Researcher: How does a small helical binder cover an oily patch edged with charged side chains and exposed backbone? That is the problem on this acyl-CoA thioesterase from Parvularculaceae.

Target: MNDDIKNRHDFWRGPVQHAIELTAEEKHIDMFGHVNNAWYIAWAMECAWAHSDALGLDFAAYERIGVGCVVRHHDYTYYASAVAGDRVAIGTWIARNDGRMRMIRAIEMRRMNDGTLLVAGETEFVAVSIATGKPARMPAEYARLYAPPEELTS

Starting minibinder: SRAERNLRAIERLARKMKPNLGSALSEELEKLIQQLAQALDEGDYERAREYAKRIMKFLFFYGGIENQ

The predicted pose of the binder on its target:
């Protein structure tokens, strides 16, 4: 794995903070010969989880703090389809964090070979108490670490 | 123990969130819940923790409040 994917300034539109790469496989392909849209959601969440893990906001942090983040809403636009064999770059950044209960994470997916935009959108996360299952105030640690990139705050 | 209480809390969270999912995702989550509960009943806290982690990752991916 190579961390310089997020630094592909030649095709990222957004200020990517974390990126992963995967290859579309036959299991991802629907009856029309293209990646099923449900897999794009799964890929976006793999990238989001990897970013949270890299920030130190992993399962151990959830256990220690007693507050986790769960998705509330996805709003994605599908611009083009991937096919089996395509290498796909998934990039993510924190678009907004209110410092209380809600965080908006942006996602951008590109075909590595030609830079084609495949998917772009946002996912809303809500901080929840693990003990109660209800929305909870985001701890200061989460508000600090889930920070938008400098480009969006200036 | 505190470890067991925390893992039981994750089990309860998953059961609370499960009704917000479609049937296929709800079935997948139920399998993880049963595995966690069984591991806790057997006192296998390392296995229980692994299932609890998979449950939290599942809820992170699919939530339980609103889907696109």
């Amino acid at each position: 794995m190579n961390d310089d994917i997020k630094n592909r300034h030649d095709f990222w539109r957004g200020p990517v903070q974390h990126a992963i790469e995967l290859t579309a496989e036959e299991k991802h392909i629907d009856m029309f010969g293209h990646v099923n849209n449900a897999w794009y959601i799964a890929w976006a969440m793999e990238c989001a989880w990897a970013h949270s893990d890299a920030l130190g906001l992993d399962f151990a942090a959830y256990e220690r703090i007693g507050v986790g983040c769960v998705v509330r809403h996805h709003d994605y636009t599908y611009y083009a389809s991937a096919v089996a064999g395509d290498r796909v770059a998934i990039g993510t950044w924190i678009a907004r964090n209110d410092g209380r209960m809600r965080m908006i994470r942006a996602i951008e997916m590109r075909r590595m070979n030609d830079g084609t935009l495949l998917v772009a959108g946002e996912t809303e996360f809500v901080a929840v108490s693990i003990a109660t299952g209800k929305p909870a105030r985001m701890p200061a640690e989460y508000a600090r670490l889930y920070a938008p990139p400098e480009e969006l705050t200036s | 123990s505190r470890a067991e209480r925390n893992l039981r809390a994750i089990e309860r969270l998953a059961r609370k969130m499960k009704p917000n999912l479609g049937s296929a995702l709800s079935e997948e989550l139920e399998k993880l819940i049963q595995q966690l509960a069984q591991a806790l009943d057997e006192g296998d806290y390392e296995r229980a923790r692994e299932y609890a982690k998979r449950i939290m990752k599942f809820l992170f991916f699919y939530g339980g409040i609103e889907n696109q």

Modeller: The binder presents helices 1 and 3 and its tail. All the structures and binding effects here are computed, not measured.

Researcher: What does K57W do in the binder's helix 3?

Modeller: It scores far below the starting design. Lysine forms a salt bridge with target E46 and lies against target W49. Tryptophan cannot supply that charge, and no reliable pose emerges.

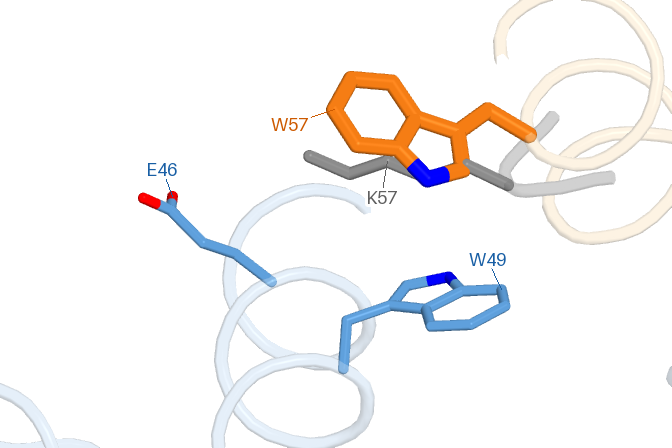
K57W beside target E46 and W49, with the old side chain gray, the new one orange and target residues blue. Dashes in these pictures mark polar contacts in a single prediction; the text goes by what most predictions agree on, which may be fewer bonds.

Researcher: And K16L, M56W and K57I together?

Modeller: Predicted affinity is much lower, with no dependable pose. Originally, binder K16 hydrogen-bonds to the backbone of target T132, and binder M56 touches target F59, Y62 and I130. Losing both lysines or adding bulk could each contribute.

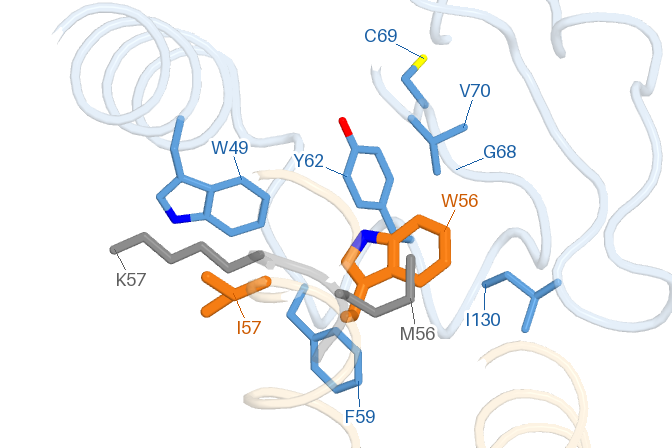
M56W and K57I with target W49, F59, Y62 and I130.

Researcher: What about N6F, Y62H and N67G?

Modeller: This variant is far superior by the score and becomes the working design. In helix 1, asparagine only grazes target E63, whereas phenylalanine meets target F59, Y62, E63 and I130. The other two positions remain marginal, so covering that largely hydrophobic patch is the likeliest explanation, though the changes come together.

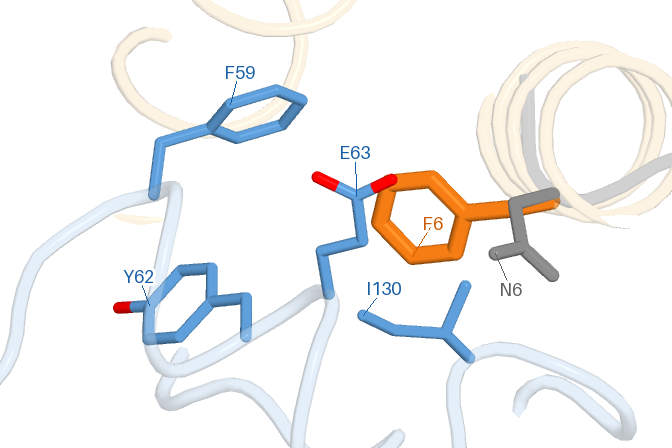
N6F with target F59, Y62, E63 and I130.

Researcher: How do I10V, A52D and K53Y fare?

Modeller: They score far below the working design, and the binder's placement becomes uncertain. All three original residues touch target F59. Shortening one, charging another and enlarging the third may spoil the fit around that ring.

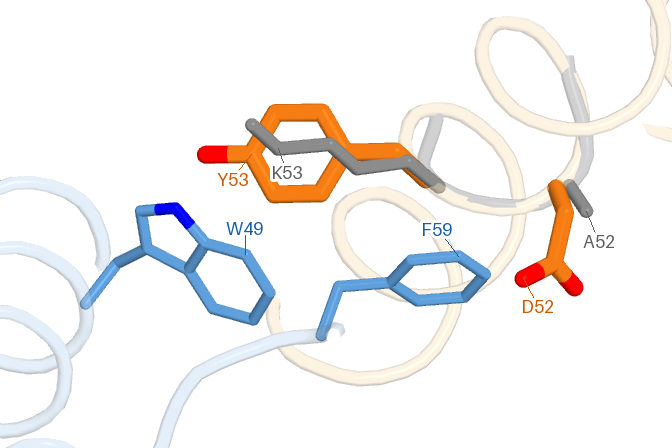
K53Y and A52D laid onto the earlier pose, with target W49 and F59.

Researcher: What happens with K57N?

Modeller: Predicted affinity is much lower, again without a trustworthy pose. Asparagine is polar but short and neutral, so polarity alone apparently cannot replace lysine's reach and charge beside target E46 and W49.

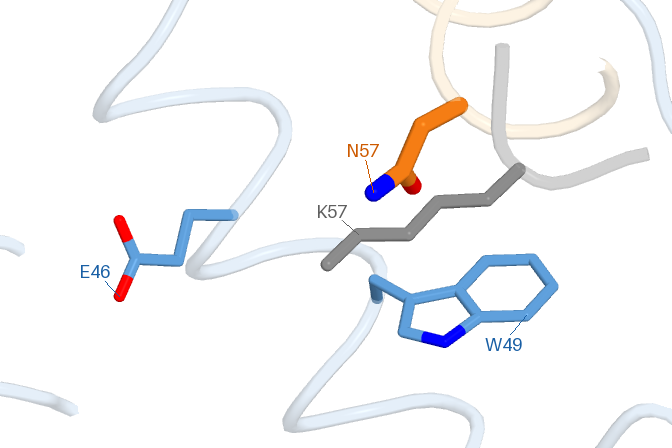
K57N with target E46 and W49.

Researcher: And R2N, F6H and F60Y?

Modeller: The variant is inferior by the score. Tyrosine keeps the phenylalanine's contacts and adds hydrogen bonds to target S52 and the backbone of target A48. However, histidine at binder position 6 retains only target E63, and position 2 loses a faint contact. The lost hydrophobic cover may outweigh the new bonds.

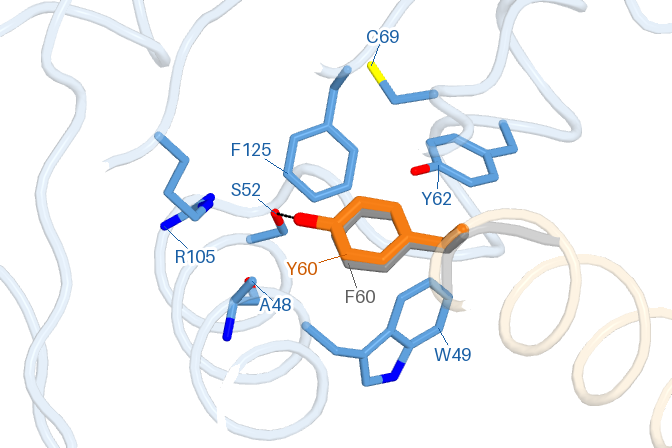
F60Y with target A48, W49, S52, C69 and F125.

Researcher: What does K53E do?

Modeller: It scores above the working design and is carried forward. Either side chain rests on target F59, so the local contact doesn't explain the gain. Elsewhere, binder A9 meets target I130, while binder L59 touches target V70 and pairs backbones with target V71, suggesting a better seating overall.

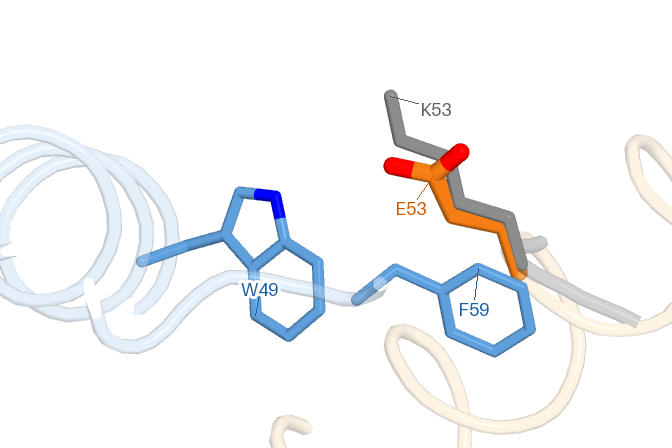
K53E with target W49 and F59.

Researcher: How about F6E, K16L and I65F?

Modeller: Predicted affinity is far lower. In the tail, the new phenylalanine trades target V70 for R72, V126, V128 and P135. But glutamate loses position 6's hold on the target, and leucine only brushes target T132 where lysine lay against target G133. The tail's gains apparently cannot compensate for helix 1's losses.

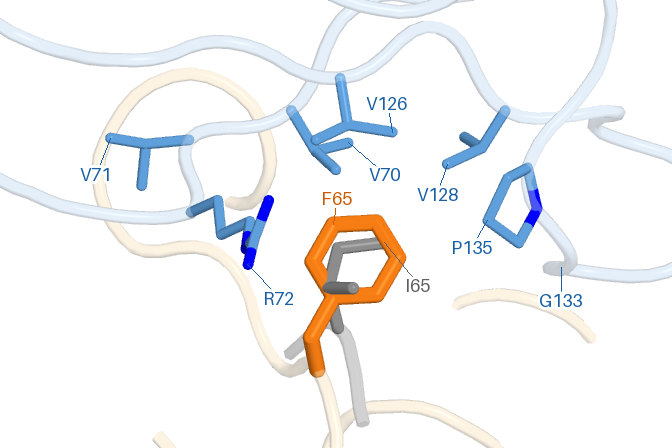
I65F with target V70, R72, V126, V128 and P135.

Researcher: And F6D alone?

Modeller: It is inferior by the score. Aspartate makes no lasting contact where phenylalanine touched four target residues. A short acid is probably ill suited both to the hydrophobic patch and to neighbouring target E63.

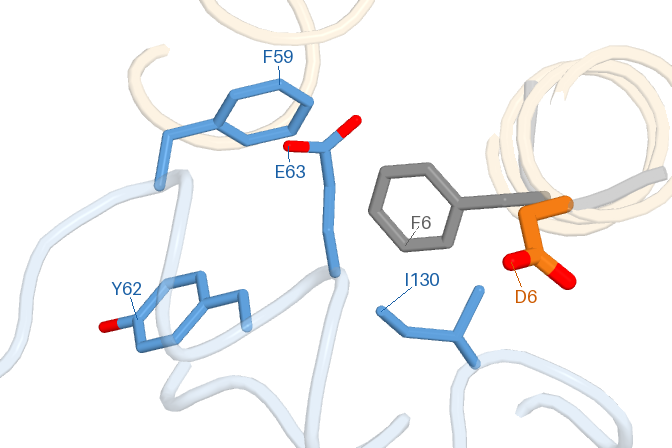
F6D with target F59, Y62, E63 and I130.

Researcher: What comes of M56F, L59M and F61M in helix 3?

Modeller: They score far below the working design. Binder position 56 adds target W49 and I130, but position 59 loses target V70 and its backbone bond to V71, while position 61 loses target W49. The larger ring may push the helix away from the target's strand.

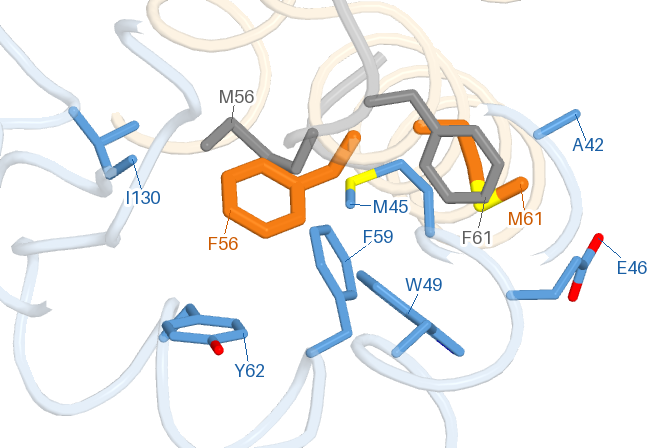
M56F and F61M with target M45, E46, W49, F59, Y62 and I130.

Researcher: And A3R, R49Y and F61E?

Modeller: Predicted affinity is higher, and all three join the working design. Arginine at binder position 3 takes over the salt bridge to target E63 from position 49, whose tyrosine stays against target F59. Glutamate gives up target E46 and W49, keeps M45, and gains A42 plus a hydrogen bond from its backbone to target H74. No single change can be credited.

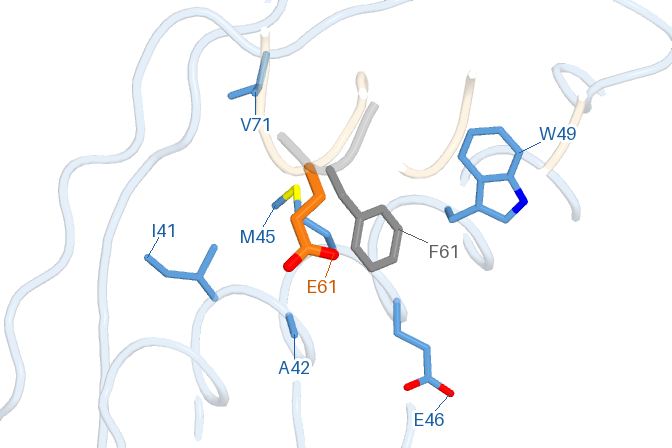
F61E with target A42, M45, E46 and W49.

Researcher: What about A52Y, F60W and Q68D?

Modeller: The variant is far inferior by the score and has no credible pose. Binder A52 sits against target F59, and binder F60 nestles among target M45, A48, W49, C69 and F125, so larger rings may not fit. The glutamine bonding to the target's strand is also replaced.

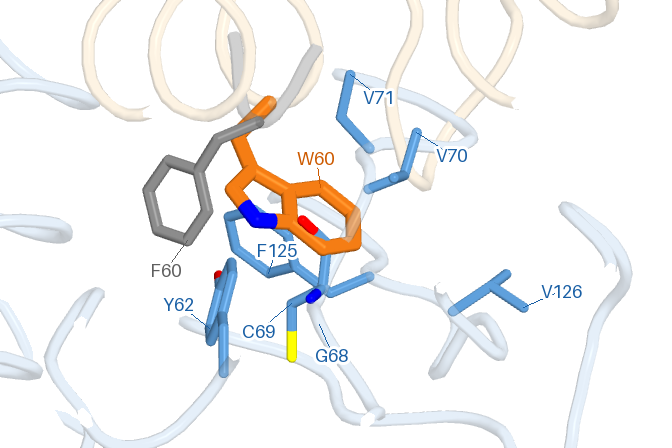
F60W laid onto the earlier pose, with target C69, V70, V71 and F125.

Researcher: How do F6L, K16F and E61R compare?

Modeller: They score far below the working design. Leucine loses target F59 and Y62, and phenylalanine cannot make the lysine's hydrogen bond to target T132. Arginine keeps the glutamate's contacts despite the reversed charge, so I suspect the helix 1 changes.

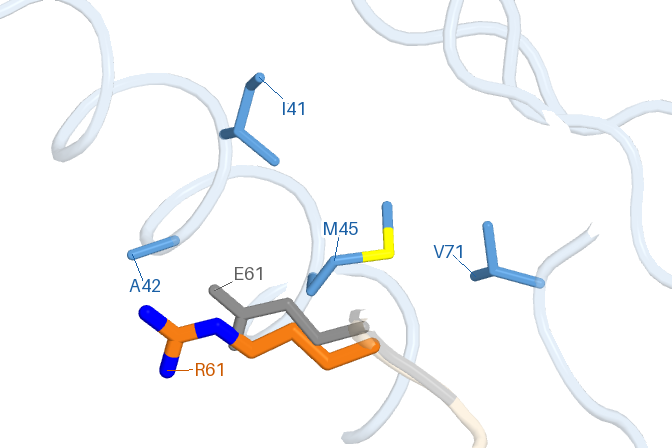
E61R with target I41, A42, M45 and V71.

Researcher: And Q68N, at the binder's tip?

Modeller: Predicted affinity is essentially unchanged, and glutamine stays. It hydrogen-bonds to the backbone of target V71 and R72, while the shorter asparagine makes no persistent contact. Bonds from a probably mobile tail seem to add little.

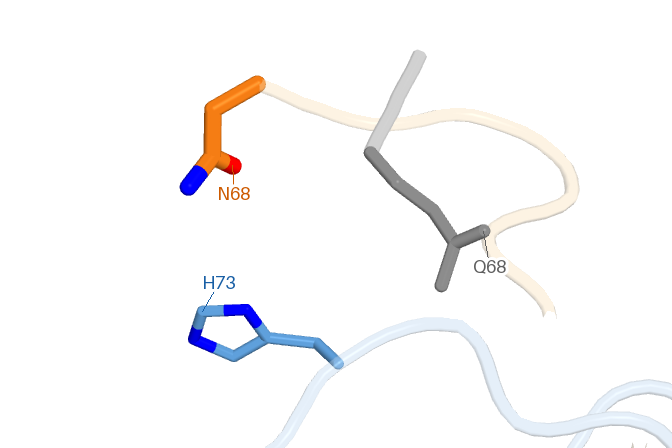
Q68N with target H73, the old binder laid onto the new pose.

Researcher: What do F6L, K57L and L59Y give?

Modeller: The variant is greatly inferior by the score, with no convincing pose. It replaces the ring beside target F59, the lysine on target W49 and the leucine on target V70. Every replacement of that lysine has come with an uncertain pose, though here the blame cannot be separated.

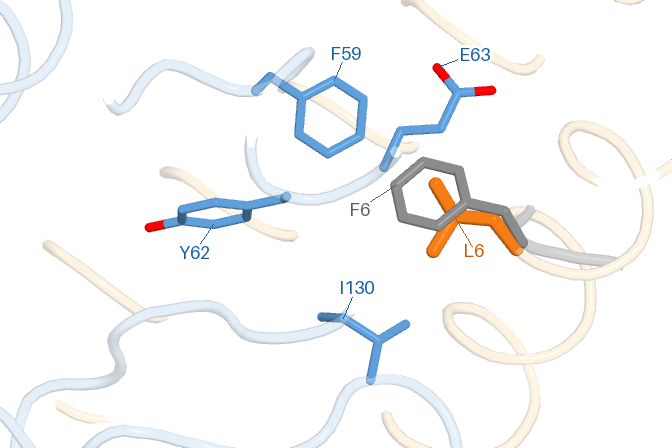
F6L laid onto the earlier pose, with target F59, Y62, E63 and I130.

Researcher: And F6H, I10V and I65M?

Modeller: Predicted affinity is much lower. Histidine loses target Y62, valine keeps target F59, and methionine trades target V70 for R72. Binder L59 also leaves the strand, and binder E61 nears the like charge of target E46. Several disturbances may add up.

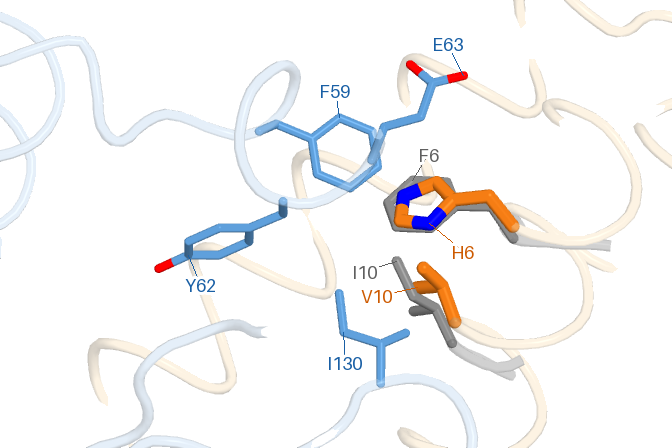
F6H and I10V with target F59, Y62, E63 and I130.

Researcher: What does M56L do?

Modeller: It scores far below the working design. Leucine keeps target F59 and Y62 but misses I130, and several helix 1 contacts disappear. Methionine's slender, flexible chain probably fits this space better than a branched or bulky one.

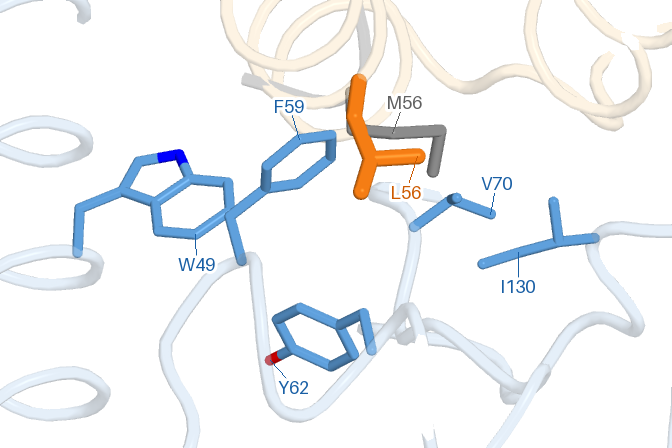
M56L with target F59, Y62 and I130.

Researcher: How about I10F, F60M and E61S?

Modeller: The variant is far inferior by the score. Binder position 10 gains target I130, but methionine loses target A48 and C69, and serine loses target A42. The backbone bond to target H74 shifts from binder position 61 to 60. A less well filled pocket may be part of the cost.

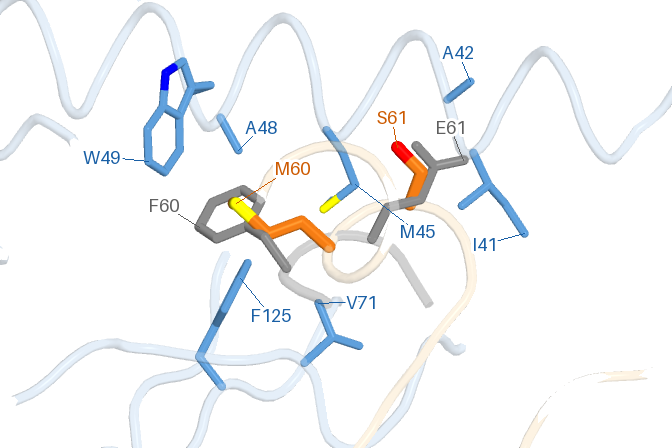
F60M and E61S with target A42, M45, A48, W49 and F125.

Researcher: Which design comes out best overall?

Modeller: The one carrying A3R, N6F, R49Y, K53E, F61E, Y62H and N67G. It scores far above the start, and its predicted interface is confident.

Final sequence: SRRERFLRAIERLARKMKPNLGSALSEELEKLIQQLAQALDEGDYERAYEYAERIMKFLFEHGGIEGQ

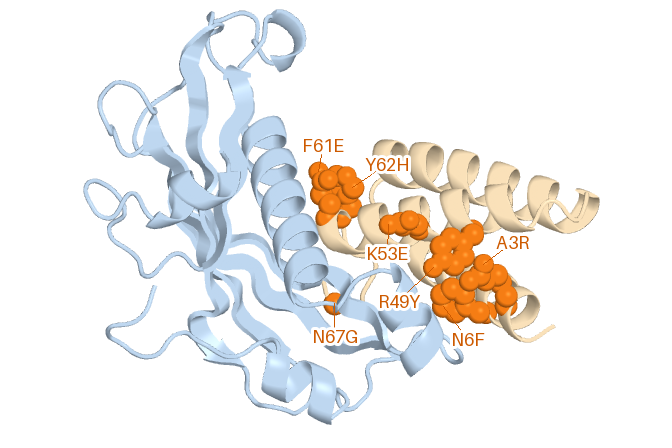
The final complex, with the target pale blue, the binder pale orange and side chains that differ from the start as orange spheres.

Researcher: What does this target want from a binder?

Modeller: The predictions favor hydrophobic cover over target F59, Y62 and I130, from phenylalanine at binder position 6 and methionine at 56. They favor lysine at 57 beside target W49, and glutamate over lysine at 53.

Evidence from combined changes also supports phenylalanine at binder position 60 in the pocket by target F125, leucine at 59 against the strand, a small residue at 52, lysine at 16 for target T132's backbone, and arginine at 3 for target E63.

They argue against acids at binder position 6, branching or bulk at 56, replacing the lysine at 57, and chasing extra contacts at the expense of that central fit.